# Designing a nanobody against an NTF2 family protein

Our target was a nuclear transport factor 2 family protein from Paenibacillus.

Target sequence: MADGIAGKEDFVITCEEDCGNAPKKELLKRLHIALAGMDTQFMNENFTDGIQMSYVGERIVHGKDQVIESLCQVKYGKTAELHIHHLITHGSTGAADGILVFDDRKRLAFCNVYRFSSTLNAAKIKEITSYFIPLSE

Starting nanobody, numbered sequentially along the chain: QVQLQESGGGLVQAGGSLRLSCAASGNTSSIFYMGWYRQAPGKEREFVAGIFLVFANYADSVKGRFTISRDNAKNTVYLQMNSLKPEDTAVYYCAAGYRRNSPDYWGQGTQVTVSS

Predicted complex (target, then binder):
Amino acid sequence: MADGIAGKEDFVITCEEDCGNAPKKELLKRLHIALAGMDTQFMNENFTDGIQMSYVGERIVHGKDQVIESLCQVKYGKTAELHIHHLITHGSTGAADGILVFDDRKRLAFCNVYRFSSTLNAAKIKEITSYFIPLSE
Amino acid sequence: QVQLQESGGGLVQAGGSLRLSCAASGNTSSIFYMGWYRQAPGKEREFVAGIFLVFANYADSVKGRFTISRDNAKNTVYLQMNSLKPEDTAVYYCAAGYRRNSPDYWGQGTQVTVSS
């Protein structure tokens, strides 16, 4: 573990998946931690310049800067908990689902489907399709 | 329980501007959608503008003149109303809830009157 990695996250993280020897699963886990913690540098490094994000039921956002900005707006407050239920990858496609919990107790379910630019381990994300569902208490 | 409190209404001349605010208090865990509706005398309440997740949506009659915005941390929504017309005269209601265009909570309303 590199000493240059920041300390622990400010929020609780659970992940039911074991990434094992699956680099794209590990990338998606790290991405969801980055999304929950607003690590925009991680997003900037791992999205293609022409990334497209579809917020299902709403709108499509085009371009890296615009997608990152829109992801900042999904947060309703400070993240208190991130729970990742499933991580699935196959070829150049991946998916993750789970729940974000904010410090005001809002709960937001998500299912995010990702397309990578290639099957290579260093490939960047070129498309995101996201389902966000507010949950009642 | 959630309380919604509108402010910023009033009397303005045609062509003028007003900014409405709506603050949610109480158990805000249910507040994902916030929006503005209006009701003129003798008419049905109609959608004006709403914000859900990252996106604002507007009634055709106000596009380009009205802007909705949200304070990410405070469960507060604003409606900037520019180029006001006498037809915009109405009681404006703040609404909030879990889903887009399906409010669970309503404010008391604030009067906006646009004189010619």

Every structure and outcome here came from prediction, and no affinity was measured.

## Trial 1: Ser102→Thr

We began in the binder's CDR3, where Ser102 made no lasting contact with the target. With threonine, the modelled interaction was essentially unchanged. The new residue found no partner either, and we kept the starting sequence as the working design.

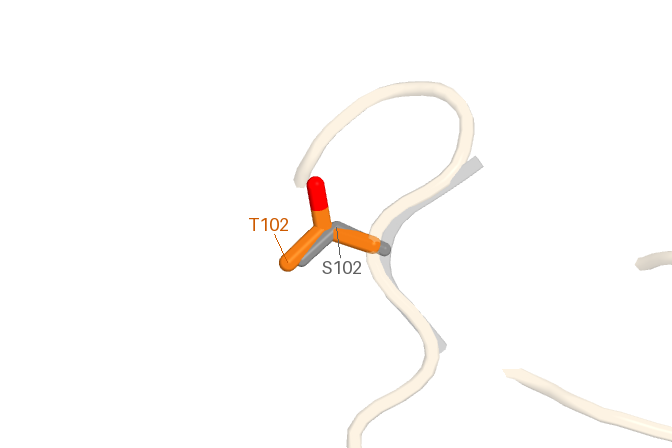
Ser102→Thr, with no target residue close enough to draw; close-ups show old side chains in gray, new ones in orange and target residues in blue. The close-ups each come from a single predicted structure, whose polar contacts are dashed; the description keeps to bonds found in a majority of the models.

## Trial 2: Ile31→Val

In CDR1, Ile31 made a backbone hydrogen bond to the target's Lys106. Valine gave a better predicted binder, which became the working design. That bond survived, and the binder's Thr28 gained one to the target's Asp104. Perhaps the shorter side chain let the loop settle closer.

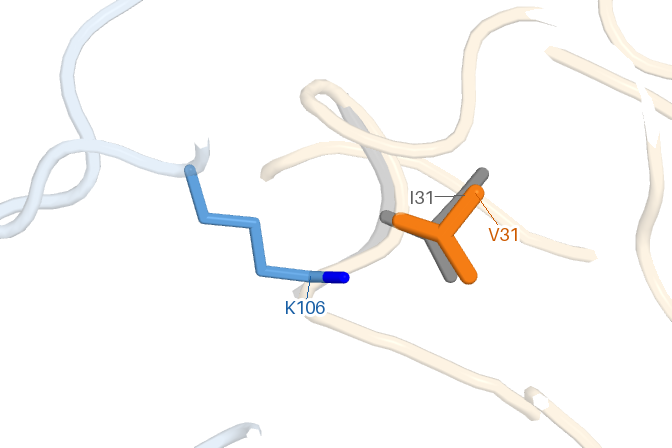
Ile31→Val beside the target's Lys106.

## Trial 3: Val31→Leu and Phe32→Asp

These swaps took Val31, bonded to the target's Lys106, and its neighbor Phe32, which rested against the target's Tyr76, Lys106, Leu108 and Pro134. The modelled interface deteriorated sharply, and no reliable pose emerged. Putting a charge into that largely nonpolar patch was a plausible cause, but the swaps were not separated.

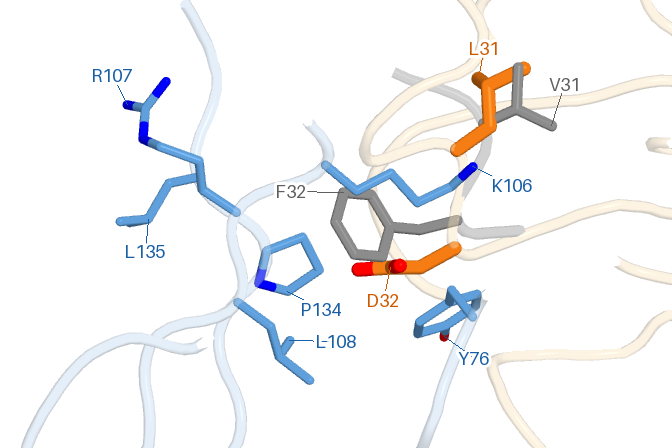
Val31→Leu and Phe32→Asp laid onto the earlier pose, near the target's Tyr76, Lys106, Leu108 and Pro134.

## Trial 4: Phe55→Glu

Over in CDR2, Phe55 lay against the target's Tyr55, Glu58, Arg59 and Val61. By the model, the glutamate variant was far less likely to bind, and its placement was uncertain. It probably lost the ring's broad packing while bringing a negative charge near Glu58.

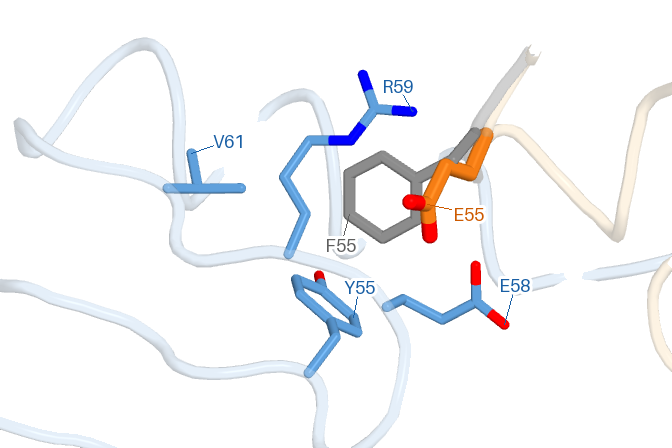
Phe55→Glu on the earlier pose, with the target's Tyr55, Glu58, Arg59 and Val61.

## Trial 5: Thr28→Ser

Thr28, in CDR1, hydrogen-bonded to the target's Asp104 and had a backbone bond to Lys106. Serine made a much poorer predicted binder, with no dependable pose. It kept the hydroxyl, so the contacts hardly explained this; threonine's branching may have helped shape the loop.

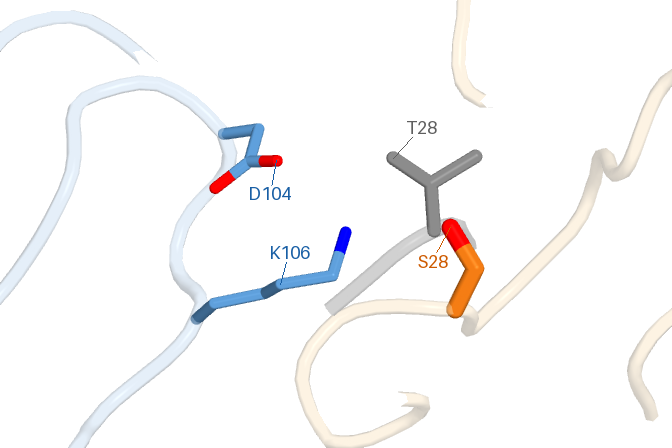
Thr28→Ser near the target's Asp104 and Lys106.

## Trial 6: Val54→Asn

Val54, in CDR2, sat against the target's helical residues Ser70, Gln73 and Val74. The modelled interaction got stronger with asparagine, and we carried it forward. Asn54 both touched and hydrogen-bonded to Gln73, suggesting that an amide suited this partly polar spot. The binder's Phe52 also picked up packing against the target's Glu58, while Thr28 lost its bond to Asp104.

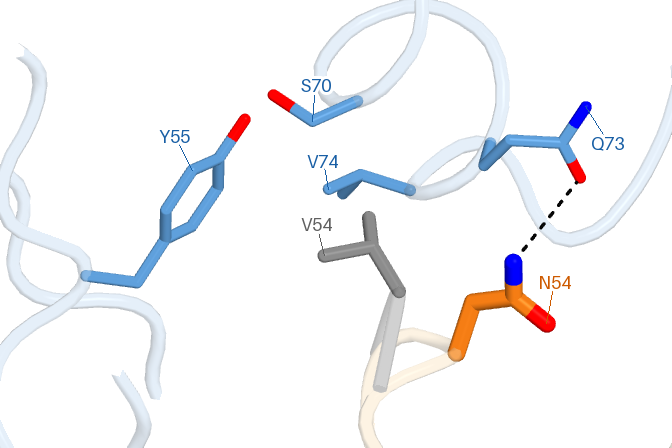
Val54→Asn with the target's Tyr55, Ser70, Gln73 and Val74.

## Trial 7: Thr28→Glu and Asn54→Thr

Next came Thr28, with its backbone bond to the target's Lys106, together with Asn54, the partner of Gln73. This pair was far less likely to bind, by the model, which could not place it with confidence. Threonine might have been too short to reach Gln73, or glutamate might have been repelled by the target's Asp104.

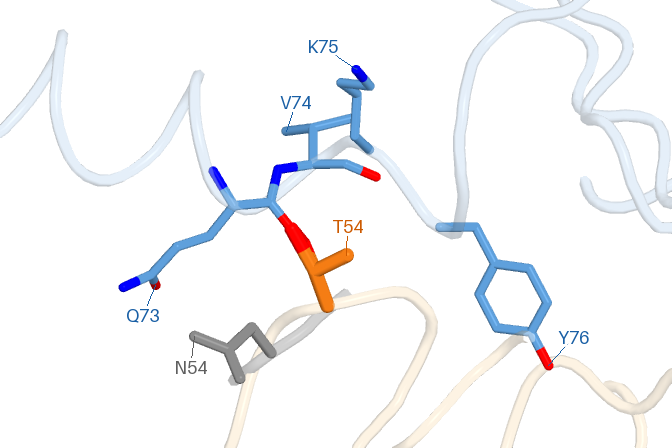
Asn54→Thr with the target's Gln73, Val74, Lys75 and Tyr76.

## Trial 8: Phe52→Tyr and Leu53→Phe

In CDR2, Phe52 touched the target's Glu58 and Pro134, while Leu53 nestled against Tyr76 and Phe132 and made a backbone bond to Tyr76. The modelled interaction got much weaker, leaving no trustworthy pose. Both swaps added bulk, so either could have crowded the interface.

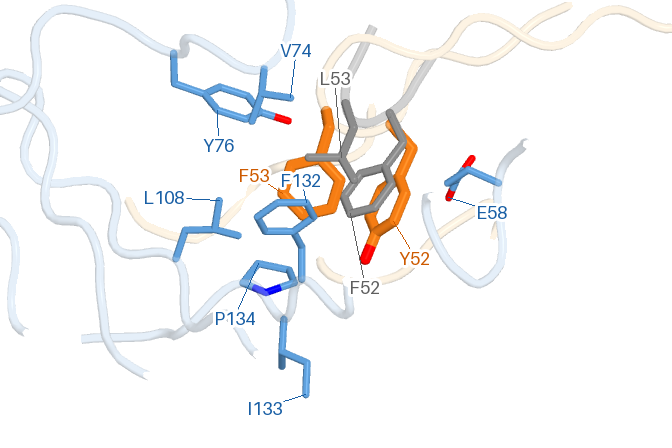
Phe52→Tyr and Leu53→Phe near the target's Glu58, Tyr76, Phe132 and Pro134.

## Trial 9: Phe32→Gln

We returned to Phe32, still lodged among the target's Tyr76, Lys106, Leu108 and Pro134, with a backbone bond to Tyr76. Glutamine produced a far poorer predicted binder whose position was unresolved. This swap stood alone and added no charge, which suggested that the patch needed the nonpolar ring itself.

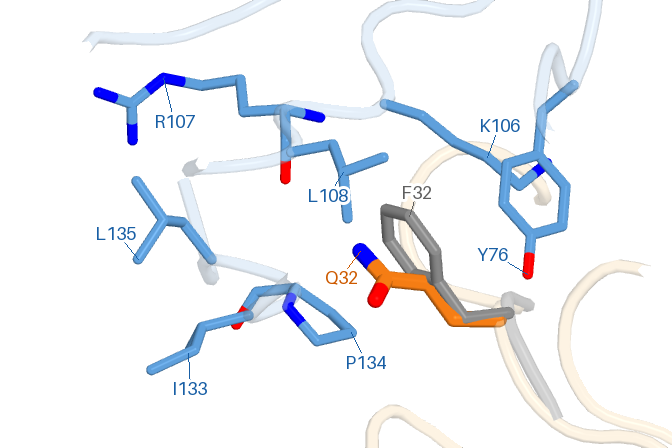
Phe32→Gln laid onto the earlier pose, among the target's Tyr76, Lys106, Leu108 and Pro134.

## Trial 10: Tyr98→Leu and Arg99→Leu

In CDR3, Tyr98 lay along the target's Pro134, Leu135 and Ser136, and Arg99 just grazed Ile133 and Pro134. With both turned to leucine, the modelled interface deteriorated severely and no convincing pose remained. The loop may have changed shape, but this trial could not tell us which swap mattered.

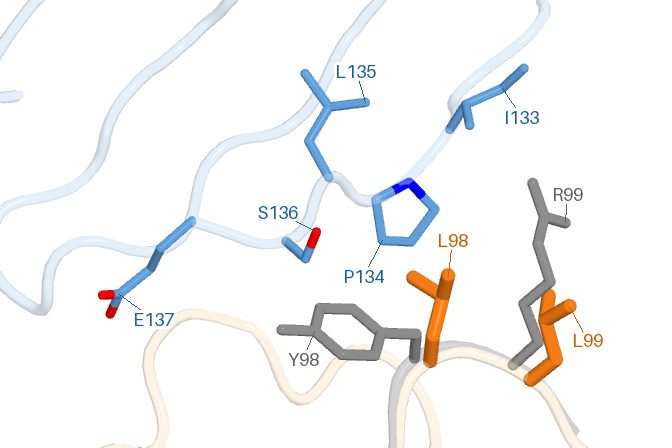
Tyr98→Leu and Arg99→Leu on the earlier pose, beside the target's Ile133, Pro134, Leu135 and Ser136.

## Trial 11: Phe52→Asn

Here Phe52, which spanned the target's Glu58 and Pro134, was swapped by itself. The model rated the variant far less likely to bind and settled on no clear pose. A small polar amide presumably could not replace the ring's packing.

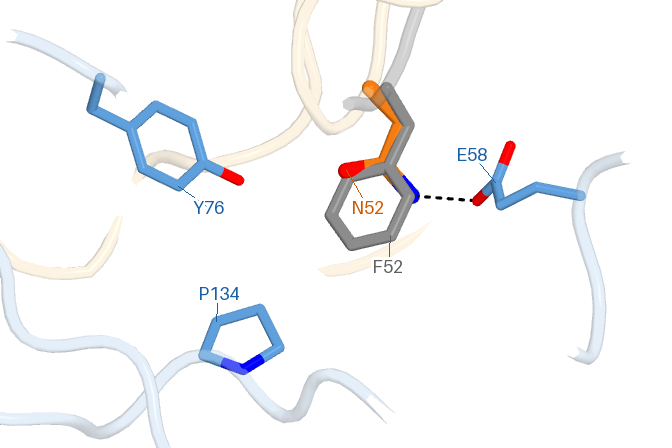
Phe52→Asn with the target's Glu58, Tyr76 and Pro134.

## Trial 12: Phe52→Ile

The same ring, against the target's Glu58 and Pro134, now gave way to isoleucine. The modelled interaction became much weaker. Ile52 only brushed Glu58 and Tyr76, and the binder's Phe55 lost contact with the target's Val61. Being nonpolar was apparently not enough; phenylalanine's reach and flat shape seemed to count.

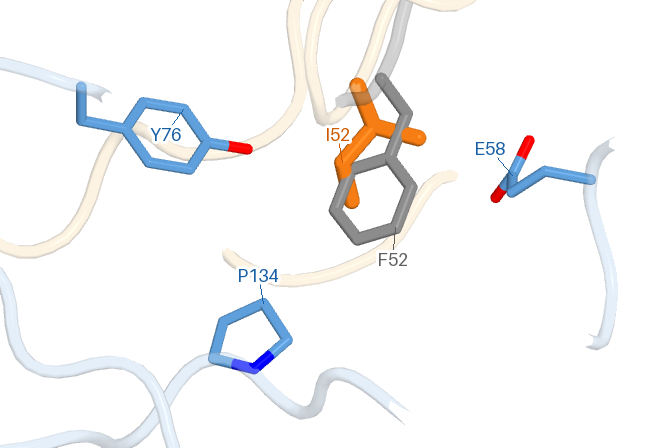
Phe52→Ile with the target's Glu58, Tyr76 and Pro134.

## Trial 13: Arg100→Tyr

Arg100, in CDR3, formed a salt bridge with the target's Glu58. Tyrosine left us with a poorer predicted binder. It made no sustained contact, and losing the charge pair was the likely cost.

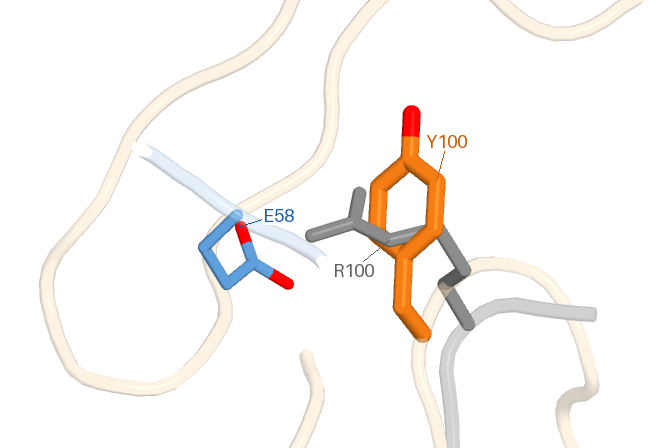
Arg100→Tyr near the target's Glu58.

## Trial 14: Asn27→Ser

Back in CDR1, Asn27 had no regular partner on the target. Serine left the predicted binding about where it was, so we kept asparagine. Ser27 stayed unengaged too, consistent with the lack of effect.

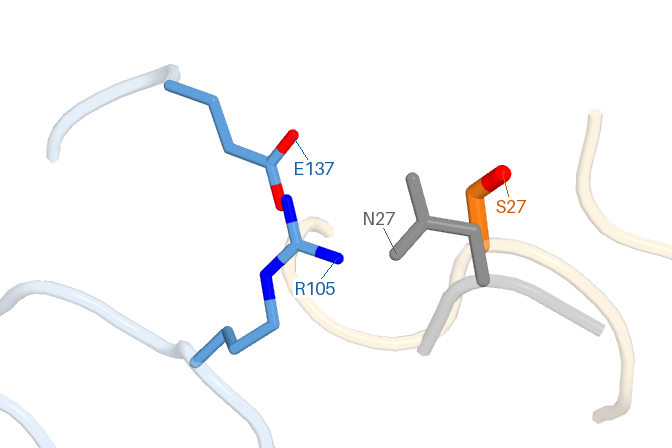
Asn27→Ser near the target's Arg105 and Glu137.

## Trial 15: Thr28→Leu and Val31→Leu

Thr28 still had its backbone bond to the target's Lys106, while Val31 now only skimmed Tyr76 and Lys106. With two leucines, the modelled interface deteriorated. Those contacts persisted, and the binder's Asn57 gained a hydrogen bond to the target's Glu58, but framework residue Asn75 lost its bond to Lys106. One or both larger side chains may have shifted CDR1.

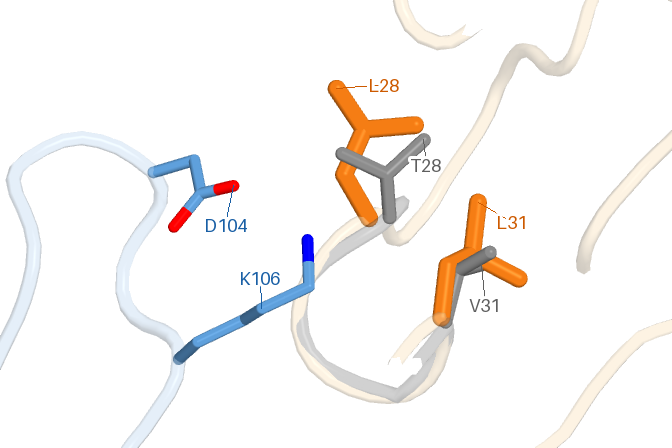
Thr28→Leu and Val31→Leu near the target's Asp104 and Lys106.

## Trial 16: Asn57→Asp and Tyr98→Leu

Asn57, in CDR2, lightly touched the target's Glu58, and Tyr98 covered Pro134, Leu135 and Ser136. This variant was more likely to bind, by the model, and became the working design. Asp57 had no stable contact, Leu98 kept Pro134 and Ser136, and the binder's Asn27 gained a hydrogen bond to the target's Glu137.

That bond may have helped, though neither swap could be credited alone. Since Leu98 was tolerated here, Arg99→Leu became the likelier culprit in trial 10, unless Asp57 was compensating.

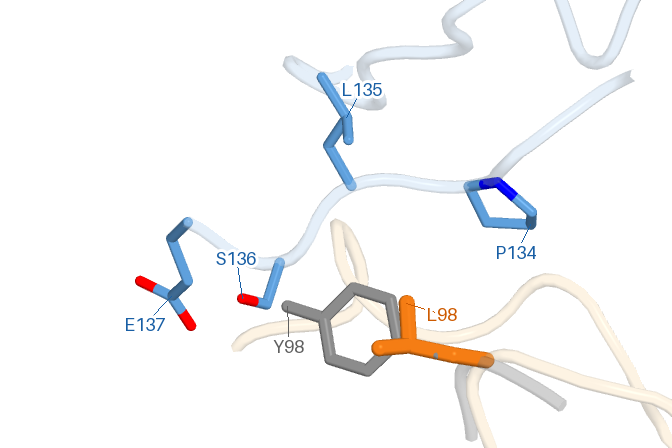
Tyr98→Leu with the target's Pro134, Leu135, Ser136 and Glu137.

## What this target wanted

The best design carried Ile31→Val, Val54→Asn, Asn57→Asp and Tyr98→Leu. It was a far better predicted binder than the start, with a confidently modelled interface.

Final sequence: QVQLQESGGGLVQAGGSLRLSCAASGNTSSVFYMGWYRQAPGKEREFVAGIFLNFADYADSVKGRFTISRDNAKNTVYLQMNSLKPEDTAVYYCAAGLRRNSPDYWGQGTQVTVSS

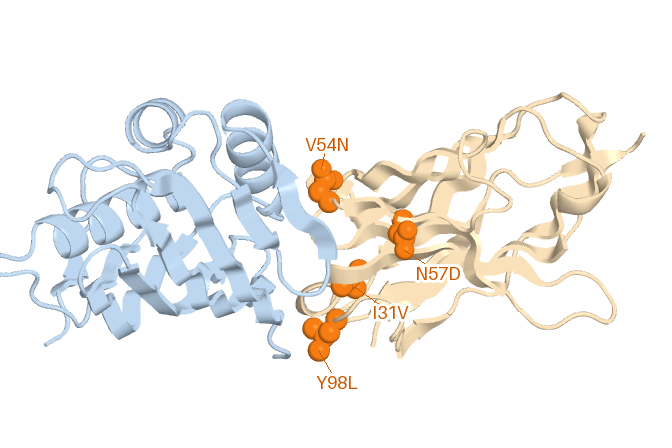
The final complex, with the target pale blue, the binder pale orange and side chains that differ from the start as orange spheres.

The predictions favored phenylalanine at binder positions 32, 52 and 55: the first against the target's Tyr76, Leu108 and Pro134, the second between Glu58 and Pro134, and the third across Tyr55, Arg59 and Val61. Around these rings, they favored an amide at 54 for the target's Gln73, arginine at 100 for Glu58, and compact, branched Thr28 and Val31 beside Lys106. Leu53 stayed against the target's Tyr76 and Phe132, and leucine served at 98, at least alongside Asp57.

The predictions argued against polar replacements for those rings, isoleucine at 52, and giving up the salt bridge or Thr28. Adding bulk at 52 and 53, or replacing Arg99, looked risky, although those swaps were tested only in pairs.